The binder covered a patch made mostly of beta strands on a pyridoxamine 5'-phosphate oxidase family protein from Streptomycetaceae. Hydrophobic side chains lay across this surface, with charged ones around them.

The target sequence: MTLRAEHLDRGSALDLLAFARTGRVIYTVAAMPAVWPSRFHVAAGGDVLLQTPADSGLAQAIGGTLVAFEADDVGRSDGTGWCVTLLGRAMVGAEDPATGTVEIRILPESVHGRRFALPAVA

The starting design, a 78-residue minibinder: SVQPYFEAAFRLLLLRYEKGEFTEEQLKRQVRYLLKRHREIFGDEDAIEDFIAFIEDESDGVVTVRREGDDFVVTVSH

This is the structural model for those sequences.
Amino acid sequence: MTLRAEHLDRGSALDLLAFARTGRVIYTVAAMPAVWPSRFHVAAGGDVLLQTPADSGLAQAIGGTLVAFEADDVGRSDGTGWCVTLLGRAMVGAEDPATGTVEIRILPESVHGRRFALPAVA
Amino acid sequence: SVQPYFEAAFRLLLLRYEKGEFTEEQLKRQVRYLLKRHREIFGDEDAIEDFIAFIEDESDGVVTVRREGDDFVVTVSH
């Protein structure tokens, strides 16, 4: 069984990303890649929004830096699904005193999406 | 095919290098780390060759990887 991988334009990739509910921030700490899984949503205009405790290692490390964000749906047994990765600056908002969390906003500079589909059956 | 995490990680490293946030030596170190990490997690020689091919293609040959036994030698041109 051979899957077809199709590159998606920015708009199609952001539409898939907006459908997902969990993803992962990929960033650097002391020049080493690190990963932070999180729930998120996509704002009007395409920015990725997530919340994390204000005292978390993520919130302390990433303000103003370039990060990557990735979400996917690739756990299917036949290998079909999609993945979306974006790169952009992460901005850390003010702490919400009621919850002790900050909002992180990732402003996408580039977006890369792929869909994995089964070939049409002849 | 390459796991989406490793693709995203390399794209981030390359972009930071292109924007002047990393030296050439920092980029080499980071790419070697990703390659070693990939091998530790998957232990799959076909998968790591796919990742090497991705690195070379995504960077348009600016970053290349040569294997010497169990080691990775990373070169950044320019």
């Amino acid at each position: 069984m051979t899957l077809r991988a199709e590159h998606l334009d920015r708009g199609s990739a952001l539409d898939l990303l907006a459908f997902a509910r969990t993803g992962r921030v990929i960033y650097t700490v002391a020049a080493m890649p690190a990963v932070w899984p999180s729930r998120f949503h996509v704002a009007a205009g395409g920015d990725v929004l997530l919340q994390t405790p204000a005292d978390s290692g993520l919130a302390q490390a990433i303000g103003g830096t370039l990060v990557a964000f990735e979400a996917d749906d690739v756990g299917r047994s036949d290998g079909t699904g999609w993945c979306v990765t974006l790169l952009g600056r992460a901005m850390v908002g003010a702490e919400d005193p009621a919850t002790g969390t900050v909002e992180i906003r990732i402003l996408p500079e580039s977006v890369h999406g792929r869909r994995f589909a089964l070939p049409a059956v002849a | 095919s390459v796991q989406p995490y490793f693709e995203a990680a390399f794209r981030l490293l390359l972009l930071r290098y292109e924007k002047g946030e990393f030296t050439e030596e920092q980029l080499k170190r980071q790419v070697r780390y990703l390659l070693k990490r990939h091998r530790e997690i998957f232990g799959d020689e076909d998968a790591i060759e796919d990742f090497i091919a991705f690195i070379e293609d995504e960077s348009d040959g600016v970053v290349t990887v040569r294997r010497e036994g169990d080691d990775f030698v990373v070169t950044v041109s320019h």

The binder's first helix laid Y5, L12 and L15 against a stretch of the target that included I26, L66 and L87, while its second helix reached target A31, M32 and P33. All structures and binding outcomes here were computed, and none was measured. Each variant was built on the best design so far and compared with it.

The first variant, E7P+L15S, was predicted to be harmful. Binder E7 had formed a salt bridge with target R114, and L15 had rested on target L66 and L87. Proline removes the charge and strains a helix, while serine offers little hydrophobic surface, so either could have been responsible.

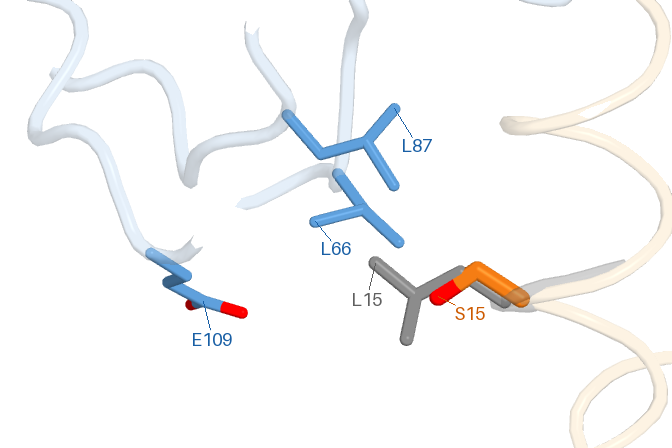
L15S near target L66, L87 and E109, with the old side chain gray, the new one orange and target residues blue. These views use one predicted model apiece and draw its polar contacts as dashes; the discussion ignores those that don't recur across predictions.

L13V+L34V left predicted binding about unchanged and was not kept. Binder L13 had only grazed target T28 and P33, and L34 had grazed P33. The valines kept faint contact with T28 and P33 respectively, suggesting there was little to lose.

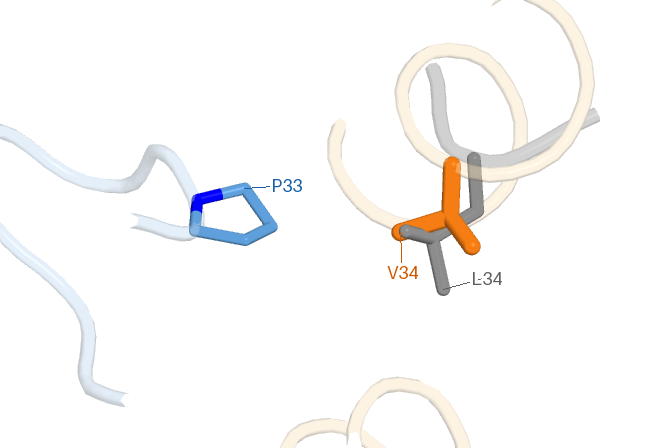
L34V beside target P33.

R11Y+Q30K was expected to hurt. Binder R11 had lain against target L87 and H112, and Q30, in the second helix, had hydrogen-bonded to the backbone of target A31. The variant had no reliable placement, and the two effects could not be separated.

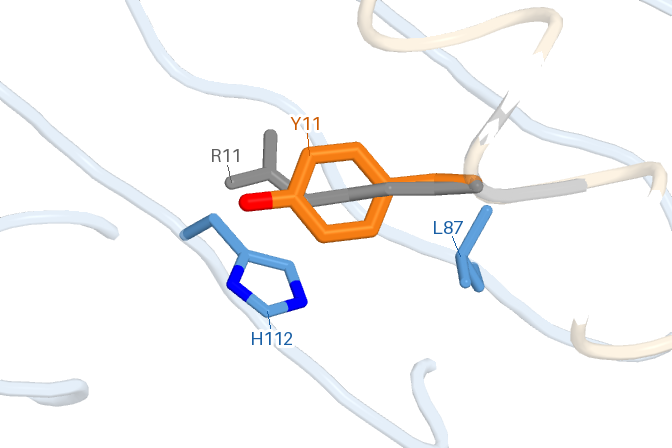
R11Y, overlaid on the earlier pose, with target L87 and H112.

A9M+Q30F was predicted to be harmless, but brought no gain and was dropped. Binder A9 had only brushed target I26, and phenylalanine could not reproduce the hydrogen bond from Q30. That bond may have been dispensable, though the modelled pose was uncertain.

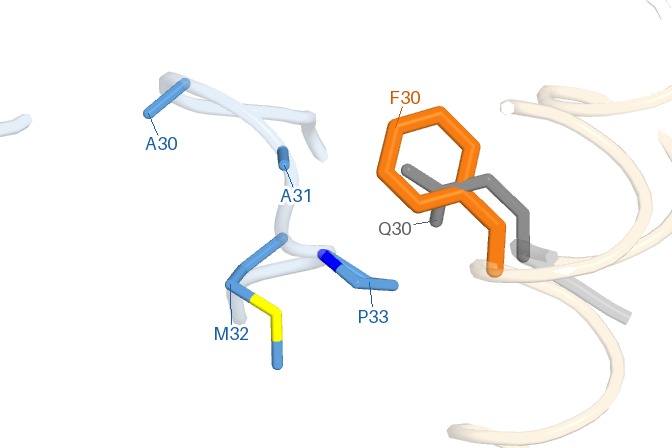
Q30F near target A31, M32 and P33.

With L12F, predicted binding was reduced. This first-helix leucine had nestled among target I26, Y27, L66 and V67. Phenylalanine is also hydrophobic, so its larger, rigid ring probably suited the space less well.

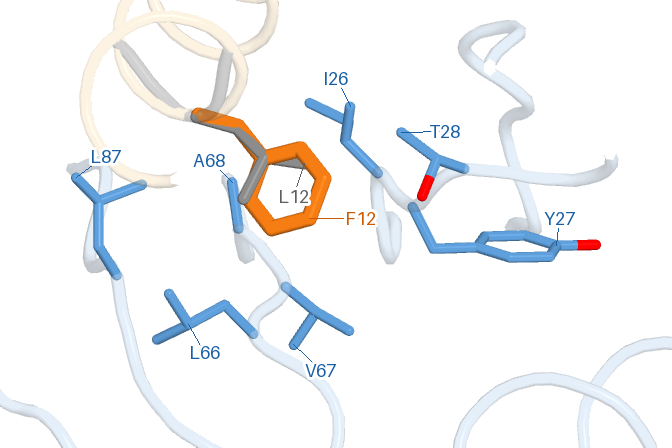
L12F, overlaid on the earlier pose, among target I26, Y27, L66 and V67.

E7Q+E21R was predicted to be harmful. Binder E7 had paired with target R114, and the loop residue E21 with target R89. Neutralizing one glutamate and reversing the other's charge plausibly cost both salt bridges.

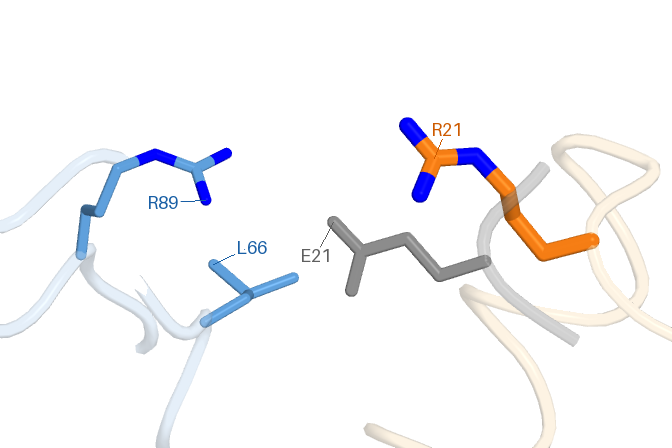
E21R near target L66 and R89.

E58R improved predicted binding and was carried forward. In the binder's third helix, E58 had barely reached target H112, and the arginine made no consistent target contact. Elsewhere, binder A8 gained packing on target E70, and R11 gained a hydrogen bond to target H112, so the benefit may have been indirect.

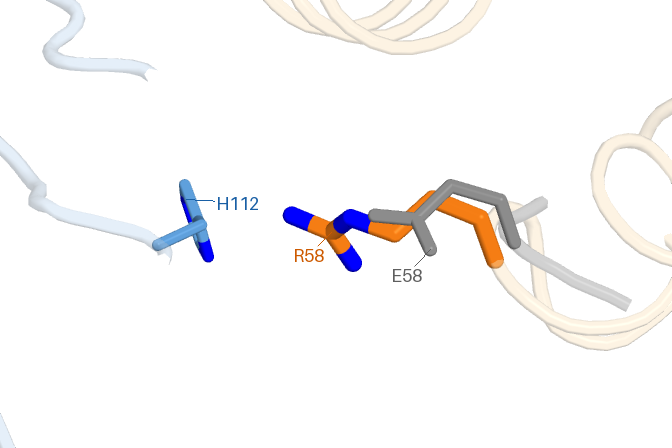
E58R with target H112.

K19H was expected to hurt. Binder K19, in the first helix, had leaned on target L66 and formed a salt bridge with target E109. Histidine is shorter and mostly uncharged, and may have given up that pairing with nothing to compensate.

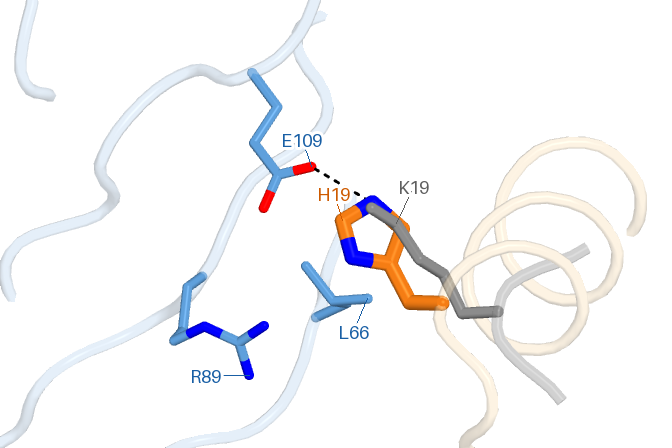
K19H near target L66, R89 and E109.

Y33V sharply reduced predicted binding. The tyrosine had extended from the binder's second helix onto target M32 and P33. Aromatic rings pack well against methionine and proline, and valine was probably too short to cover them.

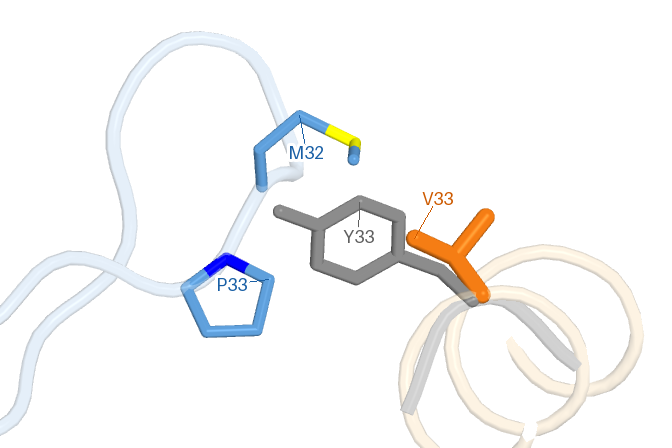
Y33V, overlaid on the earlier pose, with target M32 and P33.

E21K was predicted to be harmful. It put a positive charge where the binder's glutamate had paired with target R89. Like the earlier variant containing E21R, it suggested that an acidic partner suited this arginine.

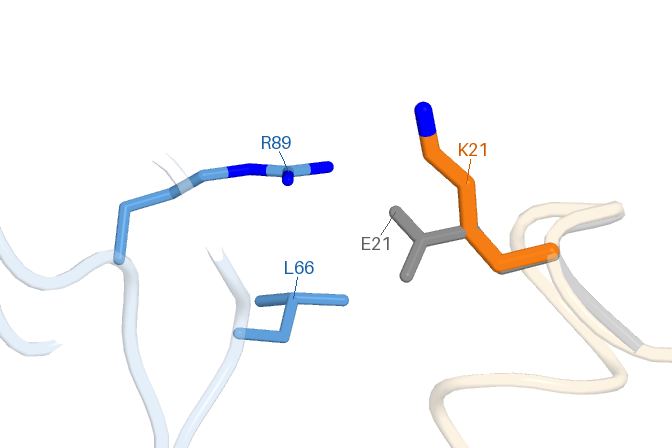
E21K, overlaid on the earlier pose, with target L66 and R89.

A8L was expected to hurt badly. Binder A8 had sat against target E70 and T85, where the first helix lay on the strands. A methyl group apparently filled the available room, and leucine likely crowded it.

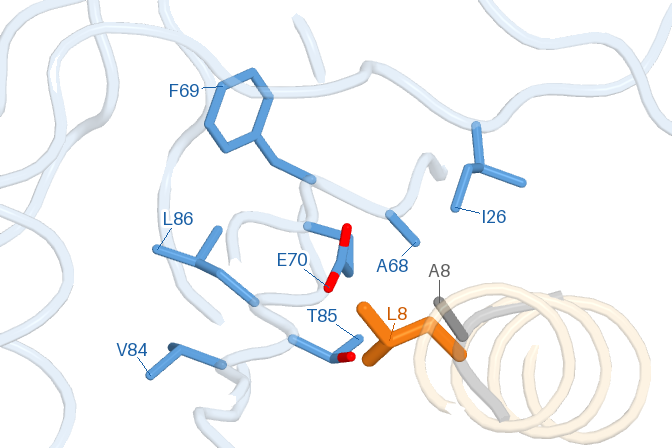
A8L, overlaid on the earlier pose, near target I26, A68, E70 and T85.

For K19L+D50L, predicted binding was greatly reduced. Leucine could not keep the salt bridge from binder K19 to target E109, while D50, in the third helix, had made no lasting target contact. The contacts did not explain so large a drop.

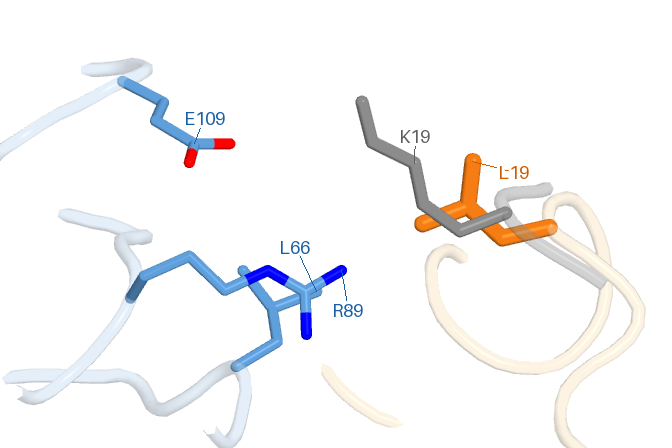
K19L near target L66, R89 and E109.

A9S+R58E was predicted to be harmful. Binder A9 had lain at the fringe of target I26, and R58 had no stable target contact. Undoing the helpful E58R was a plausible cause, though the serine may have contributed.

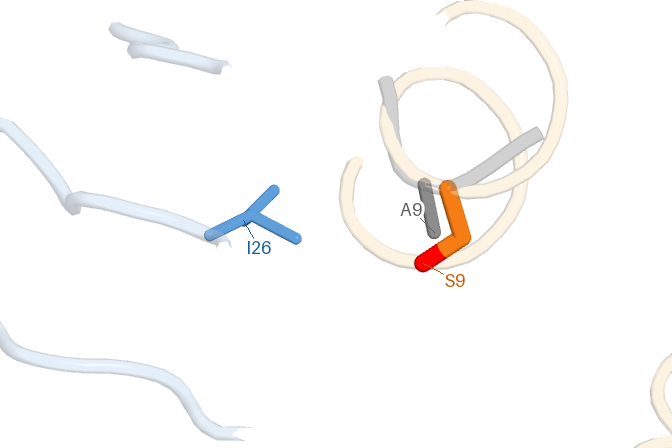
A9S beside target I26.

L12Y+R16Q was expected to hurt severely. Tyrosine brought a ring and a polar hydroxyl to the hydrophobic site of binder L12, while glutamine replaced an arginine that had hydrogen-bonded to target T28 and touched target L66. The L12F result made crowding a likely factor, but neither change was tested alone.

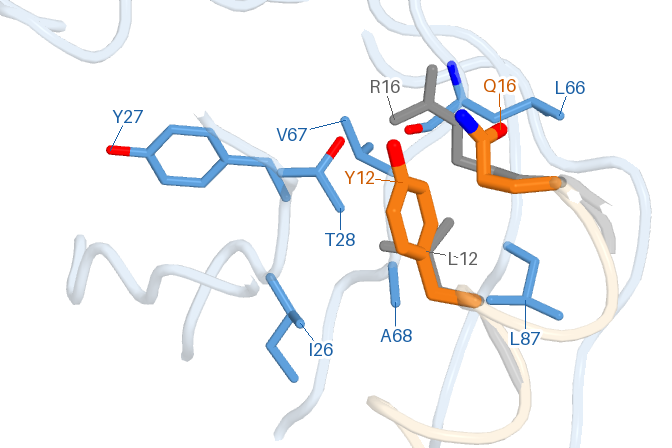
L12Y+R16Q, overlaid on the earlier pose, near target I26, Y27, T28, L66 and V67.

K19H+Q30M greatly improved predicted binding, and both changes were kept. Binder H19 stayed on target L66 without the salt bridge to E109. M30 traded a backbone hydrogen bond for packing across target A31, M32 and P33. Binder L12, Q26 and L34 also gained contacts with target L87, A31 and P33 respectively. Since K19H alone had been predicted to hurt, the methionine probably drove the gain, alone or in concert with the histidine.

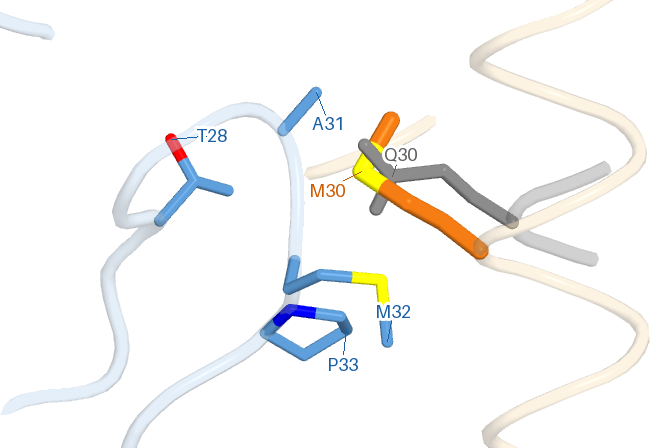
Q30M near target T28, A31, M32 and P33.

M30S was predicted to be helpful and was adopted. Serine gave up the methionine's packing but restored a hydrogen bond to the backbone of target A31, and binder F22 settled against A31 too. Hydrophobic bulk at position 30 thus seemed unnecessary, and a small side chain may have let its neighbors fit better.

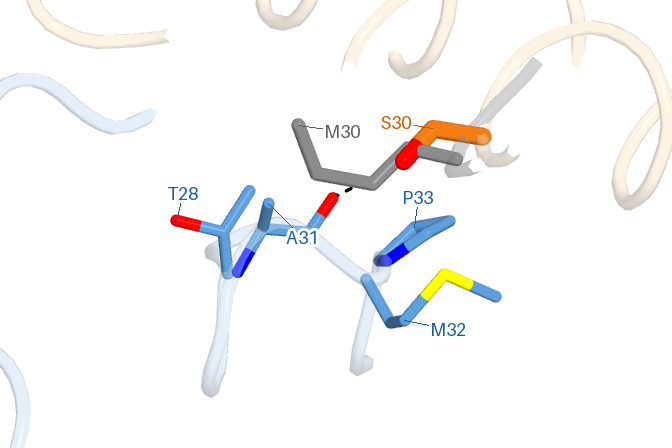
M30S near target T28, A31, M32 and P33.

With L12G, predicted binding was drastically reduced. The binder's leucine had by then touched target I26, Y27, L66, V67 and L87. Glycine presumably left that space empty and may also have loosened the helix.

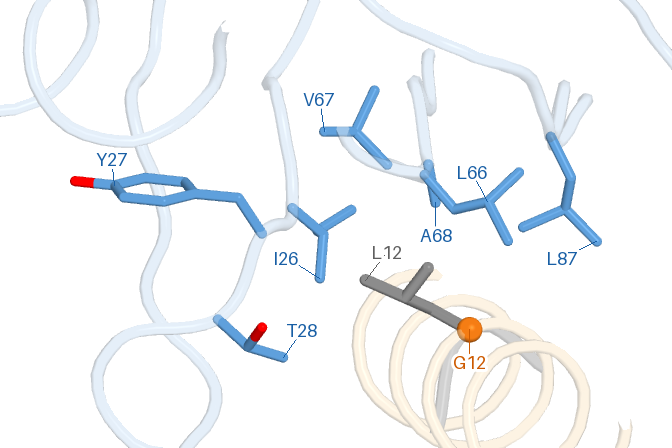
L12G, overlaid on the earlier pose, among target I26, Y27, L66, V67 and L87.

R16L+H19V was expected to help, and both changes were retained. Binder L16 still packed on target L66 but lacked the arginine's hydrogen bond to T28, and V19 only skimmed L66. Binder F22 lost contact with target T28, and S30 lost its hydrogen bond to target A31. Nonpolar neighbors may have suited L66, but these losses did not explain the gain, and neither change could be credited alone.

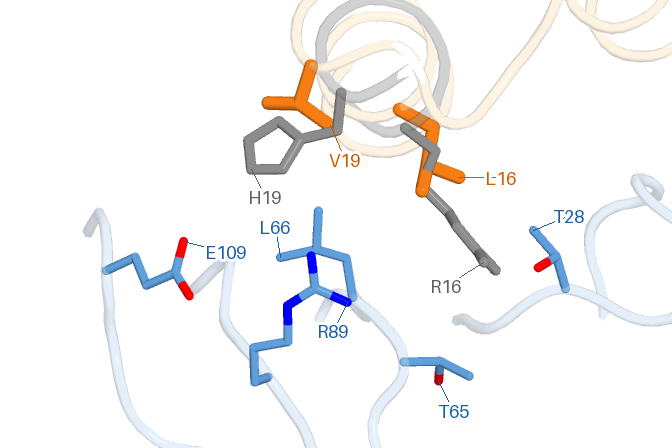
R16L+H19V near target T28, L66, R89 and E109.

L12V+Y33W was predicted to be harmful. Binder V12 touched target V67 and A68 but missed I26, Y27 and L66, while W33 kept the tyrosine's contacts with target M32 and P33. Binder L13 and F22 gained contacts with target P33 and T28 respectively. The shorter valine was the likelier cause, though the tryptophan could not be ruled out.

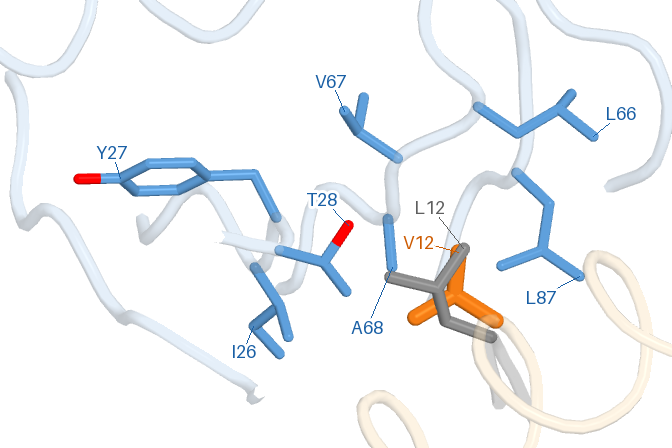
L12V among target I26, Y27, L66, V67 and A68.

The best design overall came from the R16L+H19V variant and differed from the start by R16L+K19V+Q30S+E58R. Its predicted binding was greatly improved over the starting design, and its interface was modelled with confidence.

The final sequence: SVQPYFEAAFRLLLLLYEVGEFTEEQLKRSVRYLLKRHREIFGDEDAIEDFIAFIEDRSDGVVTVRREGDDFVVTVSH

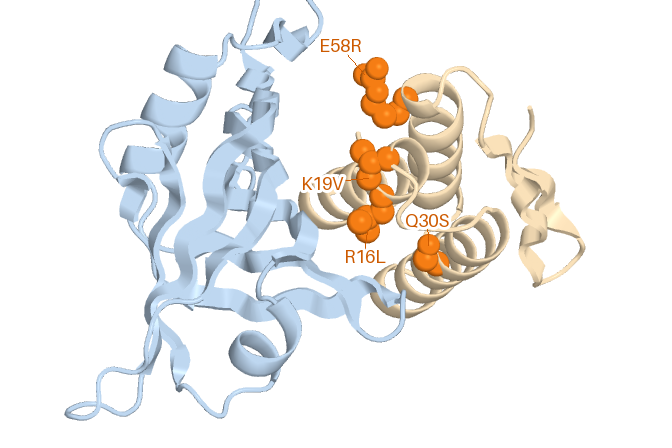
The final complex, with the target pale blue, the binder pale orange and side chains that differ from the start as orange spheres.

On this target, the predictions favored a closely fitted first helix. Binder position 12 did best as leucine, amid target I26, Y27, L66 and V67, and position 8 as a small alanine against target E70 and T85. Binder L15 and L16 added hydrophobic cover over target L66, and R11 lay on target L87 and hydrogen-bonded to H112. Binder P4, on target E70, D72, V74 and C83, and Y5, on target I26 and V35, extended the interface but were never varied.

Around that core, the predictions favored an aromatic ring at binder position 33 over target M32 and P33, and acidic residues facing target R89 and R114, with clearer evidence for binder E21 than for E7. Serine at 30 and arginine at 58 were preferred despite making no steady target contact in the final model, and the original polar contacts at 16 and 19 could be given up. The changes to avoid, by these predictions, were bulk at binder position 8, a ring or a smaller residue at 12, a short side chain at 33 and a positive charge at 21.